# Side-chain recognition between a minibinder and a molybdopterin dinucleotide-binding domain

The surface covered by this 63-residue helical minibinder is built from helices and loops of a molybdopterin dinucleotide-binding domain-containing protein from Chloroflexota. It includes a loop rich in nonpolar side chains, a helix carrying proline, asparagine and phenylalanine, and a leucine-rich helix near the end of the chain. An arginine and an aspartate add charged sites.

Target sequence: MSTSAEGLSLVIIAHEDIYTSIARQREGLGAAYQERAATVVLSPAALGQLGLRDGDLIQLTGAAGTVVVKGTSDSAVEEGIGLMPISPYSNFLAGDDAVQGCMLNLRHIRVTARGAEGDVTPLSDLLVGWAHG

Starting binder sequence: MSNREFIKELIEESRRTGESFRDVVRRALARIEKYSESNRRLLIALAGYPFDADELEKYVLNQ

This is the structural model for those sequences.
């Protein structure tokens, strides 16, 4: 398992998350929603290989995009797997090949993870943050 | 098309047709190859999460 400067390879599985839905229902797309949505849950071994603790920032780089989210650990999570709530954060990592008709297949999003500094990627960056030319 | 303009058009379509924002996005996703790279990334980011048009407008267009 490589922990080089290139980062740790993971497969992200995005899932519906009731706590993220509750935060949205209560306060909309505000800070509480962003805090819950911008997370990835790894195995303790994976977080340790990255040299990180619960709450530290992780840069995830997928086929088409990069996000910075907060990492946590759960011993029920298998090594090599990261769990994320379905949100613009998880979806931004998916490539065009995840599109199947009118739906997305978010069960096998391949990413590279590494420790990050700064802040969680703002939700606005994911939706409208690119320069328009 | 800029992503801000594209989101605005999706919201306006939802309001004009009475379809939910999610359904408007799903129809667009089914034809994803017709959009610019930036607009495709936006559609993918929005898909699978049931945004409400009013909610998204407040967050994205009205800052």
């Amino acid at each position: 398992m490589s922990t080089s400067a290139e980062g740790l390879s993971l497969v992200i599985i995005a899932h519906e998350d009731i706590y993220t839905s509750i935060a949205r229902q209560r306060e909309g797309l505000g800070a509480a929603y962003q805090e819950r949505a911008a997370t990835v849950v790894l195995s303790p071994a994976a977080l340790g290989q990255l040299g990180l603790r619960d709450g530290d920032l992780i840069q995830l780089t997928g086929a088409a995009g990069t996000v910075v989210v907060k990492g946590t650990s759960d011993s029920a999570v298998e090594e090599g797997i990261g769990l994320m709530p379905i949100s613009p954060y998880s979806n931004f990592l998916a490539g065009d090949d995840a599109v199947q008709g009118c739906m997305l297949n978010l069960r096998h999003i391949r990413v590279t993870a590494r420790g990050a500094e700064g802040d969680v990627t703002p939700l606005s960056d994911l939706l409208v943050g690119w320069a328009h030319g | 098309m800029s992503n801000r303009e594209f989101i605005k058009e999706l919201i306006e379509e939802s309001r004009r047709t009475g379809e939910s924002f999610r359904d408007v996005v799903r129809r667009a996703l089914a034809r994803i190859e017709k959009y610019s790279e930036s607009n495709r990334r936006l559609l993918i980011a929005l898909a699978g999460y049931p945004f409400d048009a009013d909610e998204l407008e407040k967050y994205v267009l009205n800052q």

Every structure and outcome described here is computed, and none rests on a binding measurement. Each step makes one or more substitutions in the parent sequence, the best binder up to that point, and is judged against it.

## 1. Ile32Leu and Leu42Phe

Binder Ile32, in helix 2, rests against target Val99, while Leu42, in helix 3, meets target Leu127. With both replaced, predicted binding is weaker, and the parent sequence stays. The variant cannot be placed reliably on the target. Both positions remain nonpolar, so shape or size may be at fault, but their effects cannot be separated.

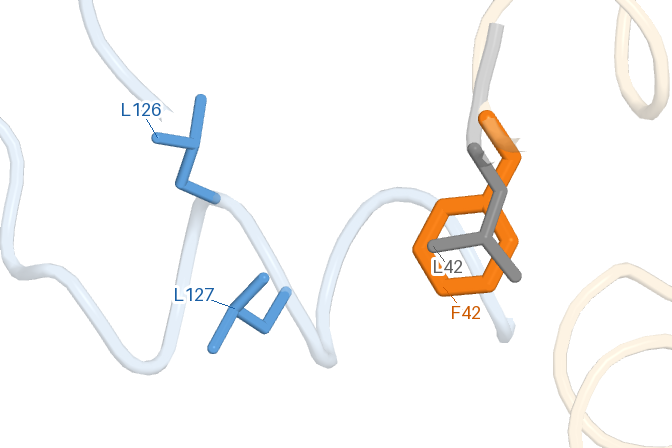
Leu42Phe is shown with target Leu126 and Leu127, with the old side chain in gray, the new one in orange and target residues in blue. The close-ups each come from a single predicted structure, whose polar contacts are dashed; the text counts only contacts that most of the models share.

## 2. Arg26Ile

In binder helix 2, Arg26 lies against Cys102 of the target's nonpolar loop. Isoleucine here is predicted to be damaging and is not kept. No dependable bound arrangement emerges. Arginine's long, flexible chain may reach the loop while leaving its charge in water, which a short, branched residue cannot imitate.

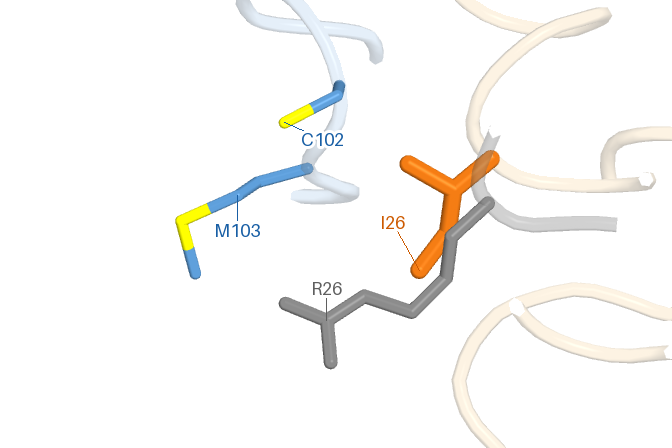
Arg26Ile appears beside target Cys102 and Met103.

## 3. Ala30Val

One turn along the same binder helix, Ala30 also touches target Cys102. Valine is predicted to be tolerated, with no clear gain, so the parent sequence retains alanine. The larger side chain still meets only that cysteine, suggesting that there is room for it but little extra surface to bury.

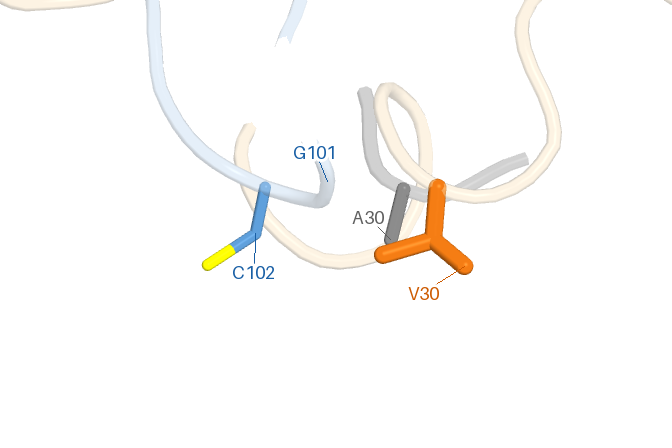
Ala30Val is drawn with target Gly101 and Cys102.

## 4. Arg41Met, Ala45Ile and Leu46Ile

All three positions belong to binder helix 3. Arg41 touches target Ala64, hydrogen-bonds to the backbone of target Phe92 and Ala94, and forms a salt bridge with target Asp96. Ala45 contacts target Pro88 and makes a backbone hydrogen bond to target Asn91, while Leu46 grazes target Leu127.

Predicted binding is stronger, and all three substitutions enter the parent sequence. Ile45 keeps alanine's contacts and adds target Phe92, Leu126 and Trp130. Met41 lies against target Ala64 and Phe92 without arginine's polar bonds, and Ile46 has no consistent partner. Binder Glu37 also no longer sits near the like charge of target Asp96. Fuller nonpolar burial at position 45 is a plausible cause, though that substitution is not tested alone.

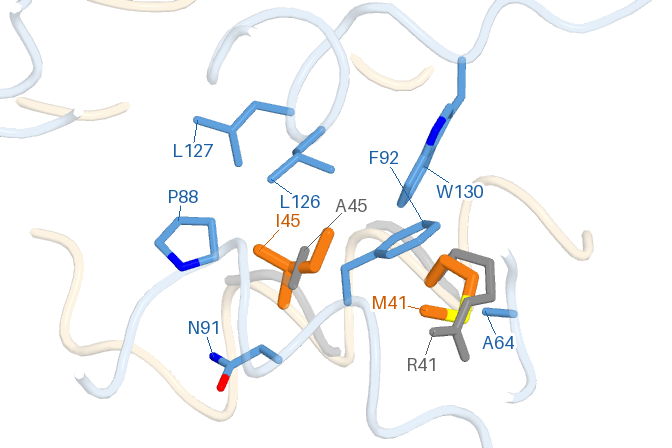
Ala45Ile and Arg41Met are shown among target Ala64, Pro88, Asn91, Phe92, Leu126 and Trp130.

## 5. Arg26Phe and Ile45Gly

Binder Arg26 now only brushes target Cys102 and Met103, while Ile45 sits among target Pro88, Phe92, Leu126 and Trp130. The pair is predicted to be severely damaging and is dropped. The bound geometry is uncertain, but glycine presumably empties the space isoleucine fills and may loosen helix 3. Losing Arg26 could add to the cost.

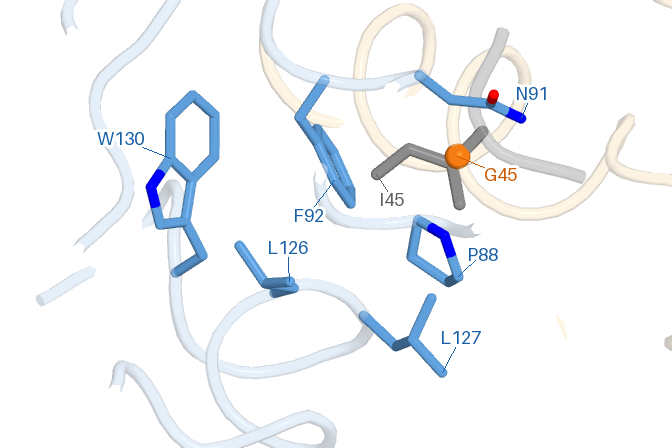
Ile45Gly appears with target Pro88, Asn91, Phe92, Leu126 and Trp130.

## 6. Ser38Glu and Pro50Lys

Binder Ser38, in helix 3, skims target Trp130, and Pro50, in the following loop, hydrogen-bonds through its backbone to target Arg24. Predicted binding becomes much weaker, leaving the parent sequence unchanged. Without a trustworthy model of the complex, one can only suggest that lysine relaxes the loop and brings a positive charge near the target's arginine.

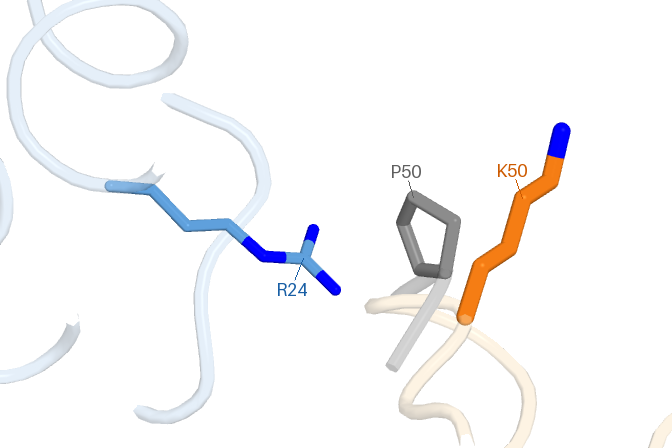
Pro50Lys is drawn next to target Arg24.

## 7. Asn3Asp, Leu29Asp and Met41Tyr

Binder Asn3, in helix 1, lightly touches target Leu127, Val128 and Trp130. Binder Leu29, in helix 2, nestles among target Val99, Cys102, Met103 and Leu104, and Met41 meets target Ala64 and Phe92. This combination is rejected, with far weaker predicted binding and no reliable placement. Burying aspartate against a nonpolar loop would strip water from its charge without compensation, a likely cause, although the other substitutions may contribute.

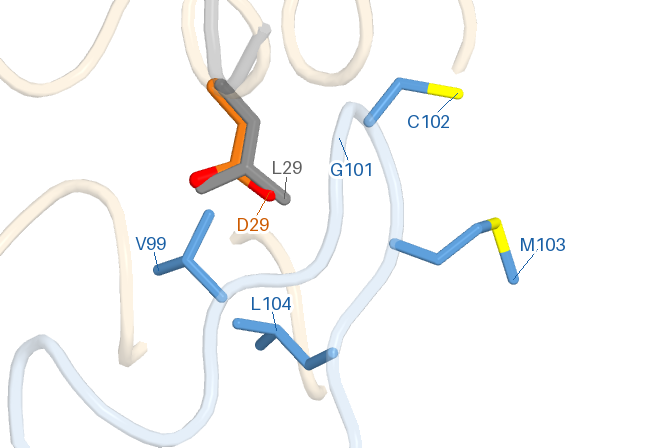
Leu29Asp, with the variant laid onto the earlier design's pose, is shown with target Val99, Cys102, Met103 and Leu104.

## 8. Met1Thr, Arg4Phe and Ile7Leu

At the binder's amino terminus, Met1 has no regular contact, and in helix 1, Arg4 and Ile7 graze target Val128 and Leu127, respectively. Predicted binding is essentially unchanged, and the substitutions are not adopted. Thr1 remains free, and Phe4 and Leu7 make the same glancing contacts, probably burying too little surface to matter.

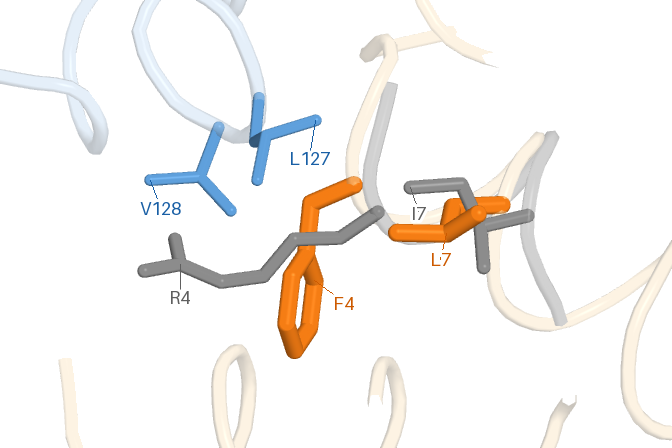
Arg4Phe and Ile7Leu appear with target Leu127 and Val128.

## 9. Met41Val and Gly48Leu

In binder helix 3, Met41 contacts target Ala64 and Phe92, and Gly48 lies just within reach of target Ile86, Asn91 and Leu104. Together the substitutions are predicted to be damaging, and neither is kept. Val41 retains both partners, and Leu48 presses against target Ile86, Ser87, Pro88 and Asn91. However, binder Tyr49 loses its packing against target Arg24, Tyr33 and Ile86, so the added bulk may displace the neighboring loop.

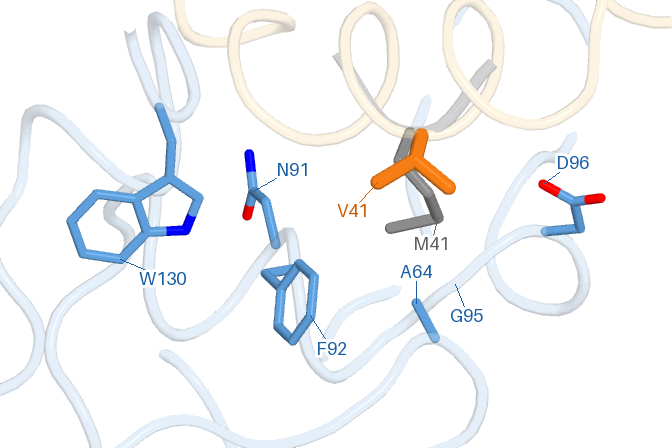
Met41Val is shown with target Ala64, Asn91, Phe92 and Asp96.

## 10. Pro50Gly

Binder Pro50, whose backbone bonds to target Arg24, is now changed alone. Glycine gives weaker predicted binding, so proline stays. The hydrogen bond survives, while contacts shift elsewhere: binder Ala47, for example, leaves target Leu104. Proline's ring probably holds the loop in a useful shape, which would also fit the result with lysine in step 6.

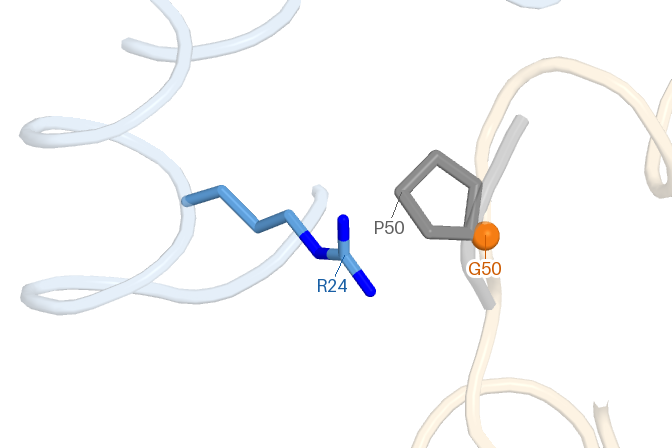
Pro50Gly is drawn beside target Arg24.

## 11. Arg26Trp, Ile44Asn and Gln63Leu

Binder Arg26 brushes target Cys102 and Met103. Ile44, in helix 3, covers target Gly95, Asp96, Val99 and Leu104, and the terminal Gln63 meets target Ser124 and Val128. Predicted binding is weaker, and the parent sequence stands.

Asn44 hydrogen-bonds to target Asp96 but gives up isoleucine's packing. Trp26 settles on target Met103, binder Leu29 loses target Cys102, Met103 and Leu104, and Leu63 keeps glutamine's partners. The new polar bond apparently fails to repay the lost coverage of the nonpolar loop.

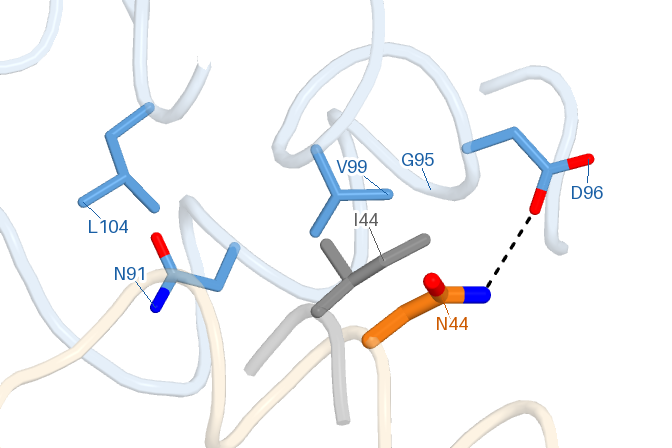
Ile44Asn appears among target Asn91, Gly95, Asp96, Val99 and Leu104.

## 12. Arg26Leu, Glu55Gln and Leu56Ser

Binder Arg26 borders the nonpolar loop. In helix 4, Glu55 touches target Arg24 and Leu29, forming a salt bridge with the arginine, and Leu56 rests on target Leu127. The set is predicted to be highly damaging and is discarded. Its contacts cannot be assigned with confidence, but neutralizing the glutamate and shrinking Leu56 to a polar serine probably remove two supports of helix 4.

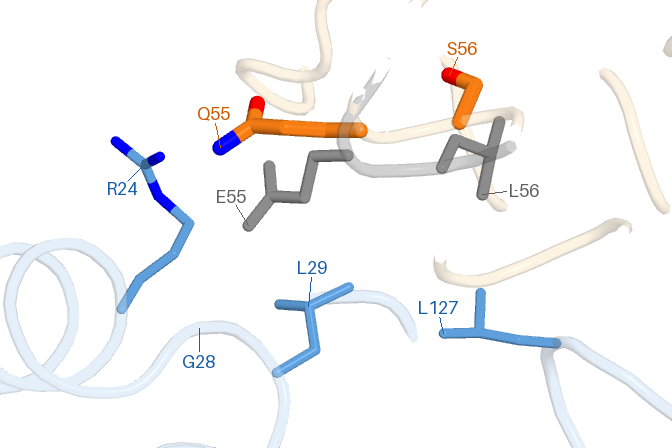
Glu55Gln and Leu56Ser are shown with target Arg24, Gly28, Leu29 and Leu127.

## 13. Arg40Asn, Ile45Trp and Tyr59Trp

In binder helix 3, Arg40 forms a salt bridge with target Asp96, and Ile45 occupies the patch around target Phe92. Tyr59, in helix 4, contacts target Leu29, Leu123, Ser124 and Leu127 and hydrogen-bonds to the serine's backbone. Predicted binding is much weaker, and nothing is carried forward. No well-defined complex results. The tryptophans may be too large for their sites, and asparagine cannot replace the charge pair.

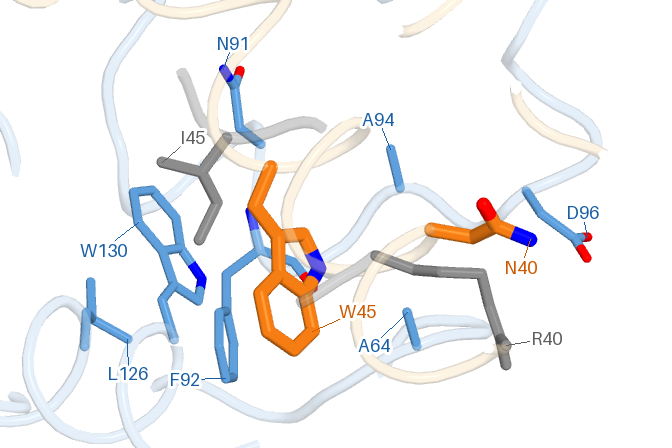
Ile45Trp and Arg40Asn are drawn with target Asn91, Phe92, Asp96, Leu126 and Trp130.

## 14. Met41Arg and Tyr49Thr

Binder Met41, against target Ala64 and Phe92, reverts to arginine. Tyr49, in the loop after helix 3, hydrogen-bonds to target Arg24 and Tyr33 and lies against both, as well as target Ile86 and Ser87. The pair is predicted to be advantageous and joins the parent sequence.

Arg41 touches target Ala64, and Thr49 touches target Ser87. Binder Pro50 trades its hydrogen bond to target Arg24 for packing, and binder Phe51 gains target Arg24 and Tyr33. The smaller threonine may let its neighbors settle closer, although the restored arginine could also account for the gain.

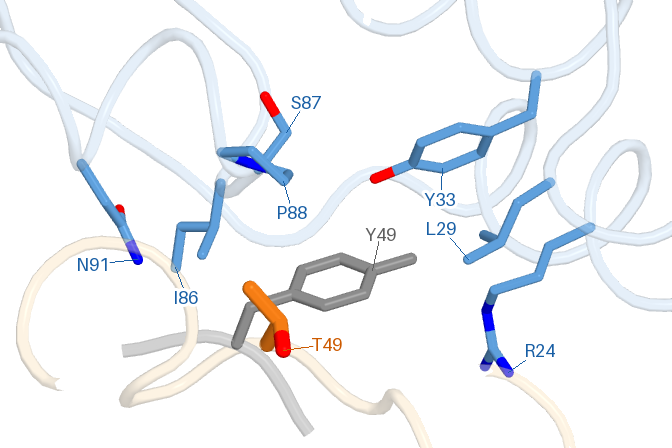
Tyr49Thr appears with target Arg24, Tyr33, Ile86, Ser87 and Pro88.

## 15. Val60Ile

Binder Val60, in helix 4, makes marginal contact with target Val128. With isoleucine, predicted binding is much stronger, and the variant becomes the parent sequence. Ile60 still only grazes that valine, so its own contacts do not explain the result. In helix 1, however, binder Asn3 now rests on target Leu127 and hydrogen-bonds to its backbone, and Arg4 meets target Val128. The added carbon may act indirectly by adjusting how the binder's helices sit.

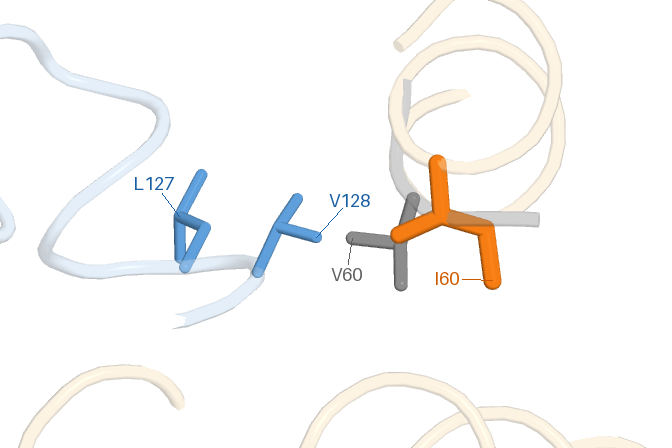
Val60Ile is shown beside target Leu127 and Val128.

## 16. Arg4Leu and Ala47Gly

Binder Arg4 lies against target Val128, and Ala47, in helix 3, skims target Leu104. Replacing them weakens predicted binding, so both remain. Leu4 finds no lasting contact, and binder Asn3 loses its packing against target Leu127, although the backbones of binder Gly47 and Ile44 gain bonds to target Asn91. A looser helix 1 contact or glycine's flexibility in helix 3 could be responsible.

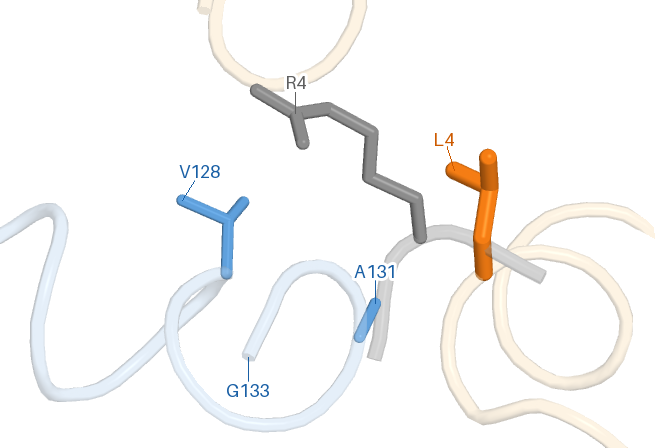
Arg4Leu is drawn with target Val128, Ala131 and Gly133.

## 17. Arg26Met, Leu29Asn and Glu55Met

Binder Arg26 touches target Cys102, binder Leu29 covers target Val99, Cys102, Met103 and Leu104, and Glu55 pairs with the charge of target Arg24. These substitutions are predicted to be severely damaging and are not retained. Met26 contacts target Leu104, Asn29 hardly reaches the loop, and Met55 lies against target Arg24 and Leu29 without a salt bridge. Losing both a nonpolar anchor and a charge pair is the likely explanation.

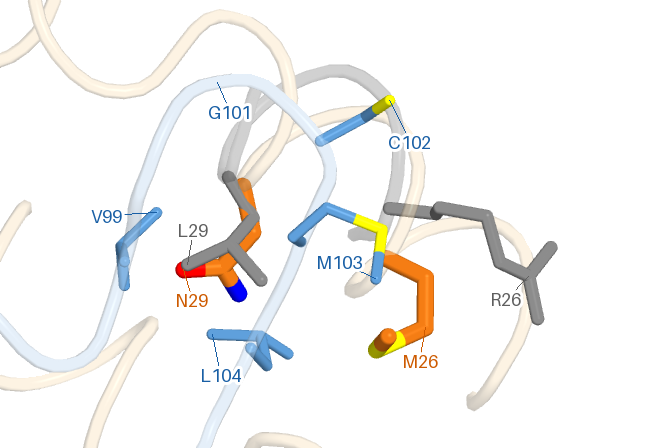
Leu29Asn and Arg26Met appear with target Val99, Gly101, Cys102, Met103 and Leu104.

## What the target favors

The best design is that of step 15, with much stronger predicted binding than the start and a confidently modelled interface. Its net substitutions are Ala45Ile, Leu46Ile, Tyr49Thr and Val60Ile.

Final binder sequence: MSNREFIKELIEESRRTGESFRDVVRRALARIEKYSESNRRLLIIIAGTPFDADELEKYILNQ

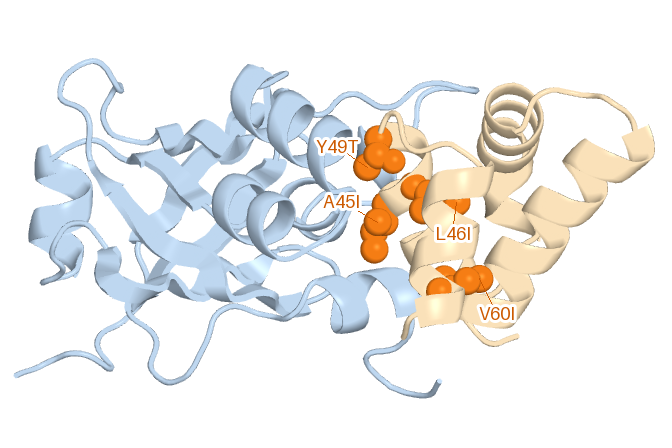
The final complex is shown with the target in pale blue, the binder in pale orange and the side chains that differ from the start as orange spheres.

The predictions favor medium-sized aliphatic side chains on the target's nonpolar patches: binder Leu29 and Ile44 against the target loop from Val99 to Leu104, and Ile45 against target Pro88 and Phe92. Two binder aromatics extend the interface, Phe51 by target Arg24 and Tyr33, and Tyr59 by target Leu123 and Leu127.

The charged sites are matched by opposite charges, with binder Arg40 and Arg41 at target Asp96 and binder Glu55 at target Arg24. Elsewhere in the binder, the predictions favor arginine at 26, a rigid proline at 50 and isoleucine at 60, each supported by a single substitution. The small threonine at 49 is favored in combination with Arg41.

The changes to avoid, mostly inferred from combined substitutions, are polar residues at binder positions 29, 44 and 56, glycine or tryptophan at 45, bulk at 48, and removal of the charges at 40 and 55.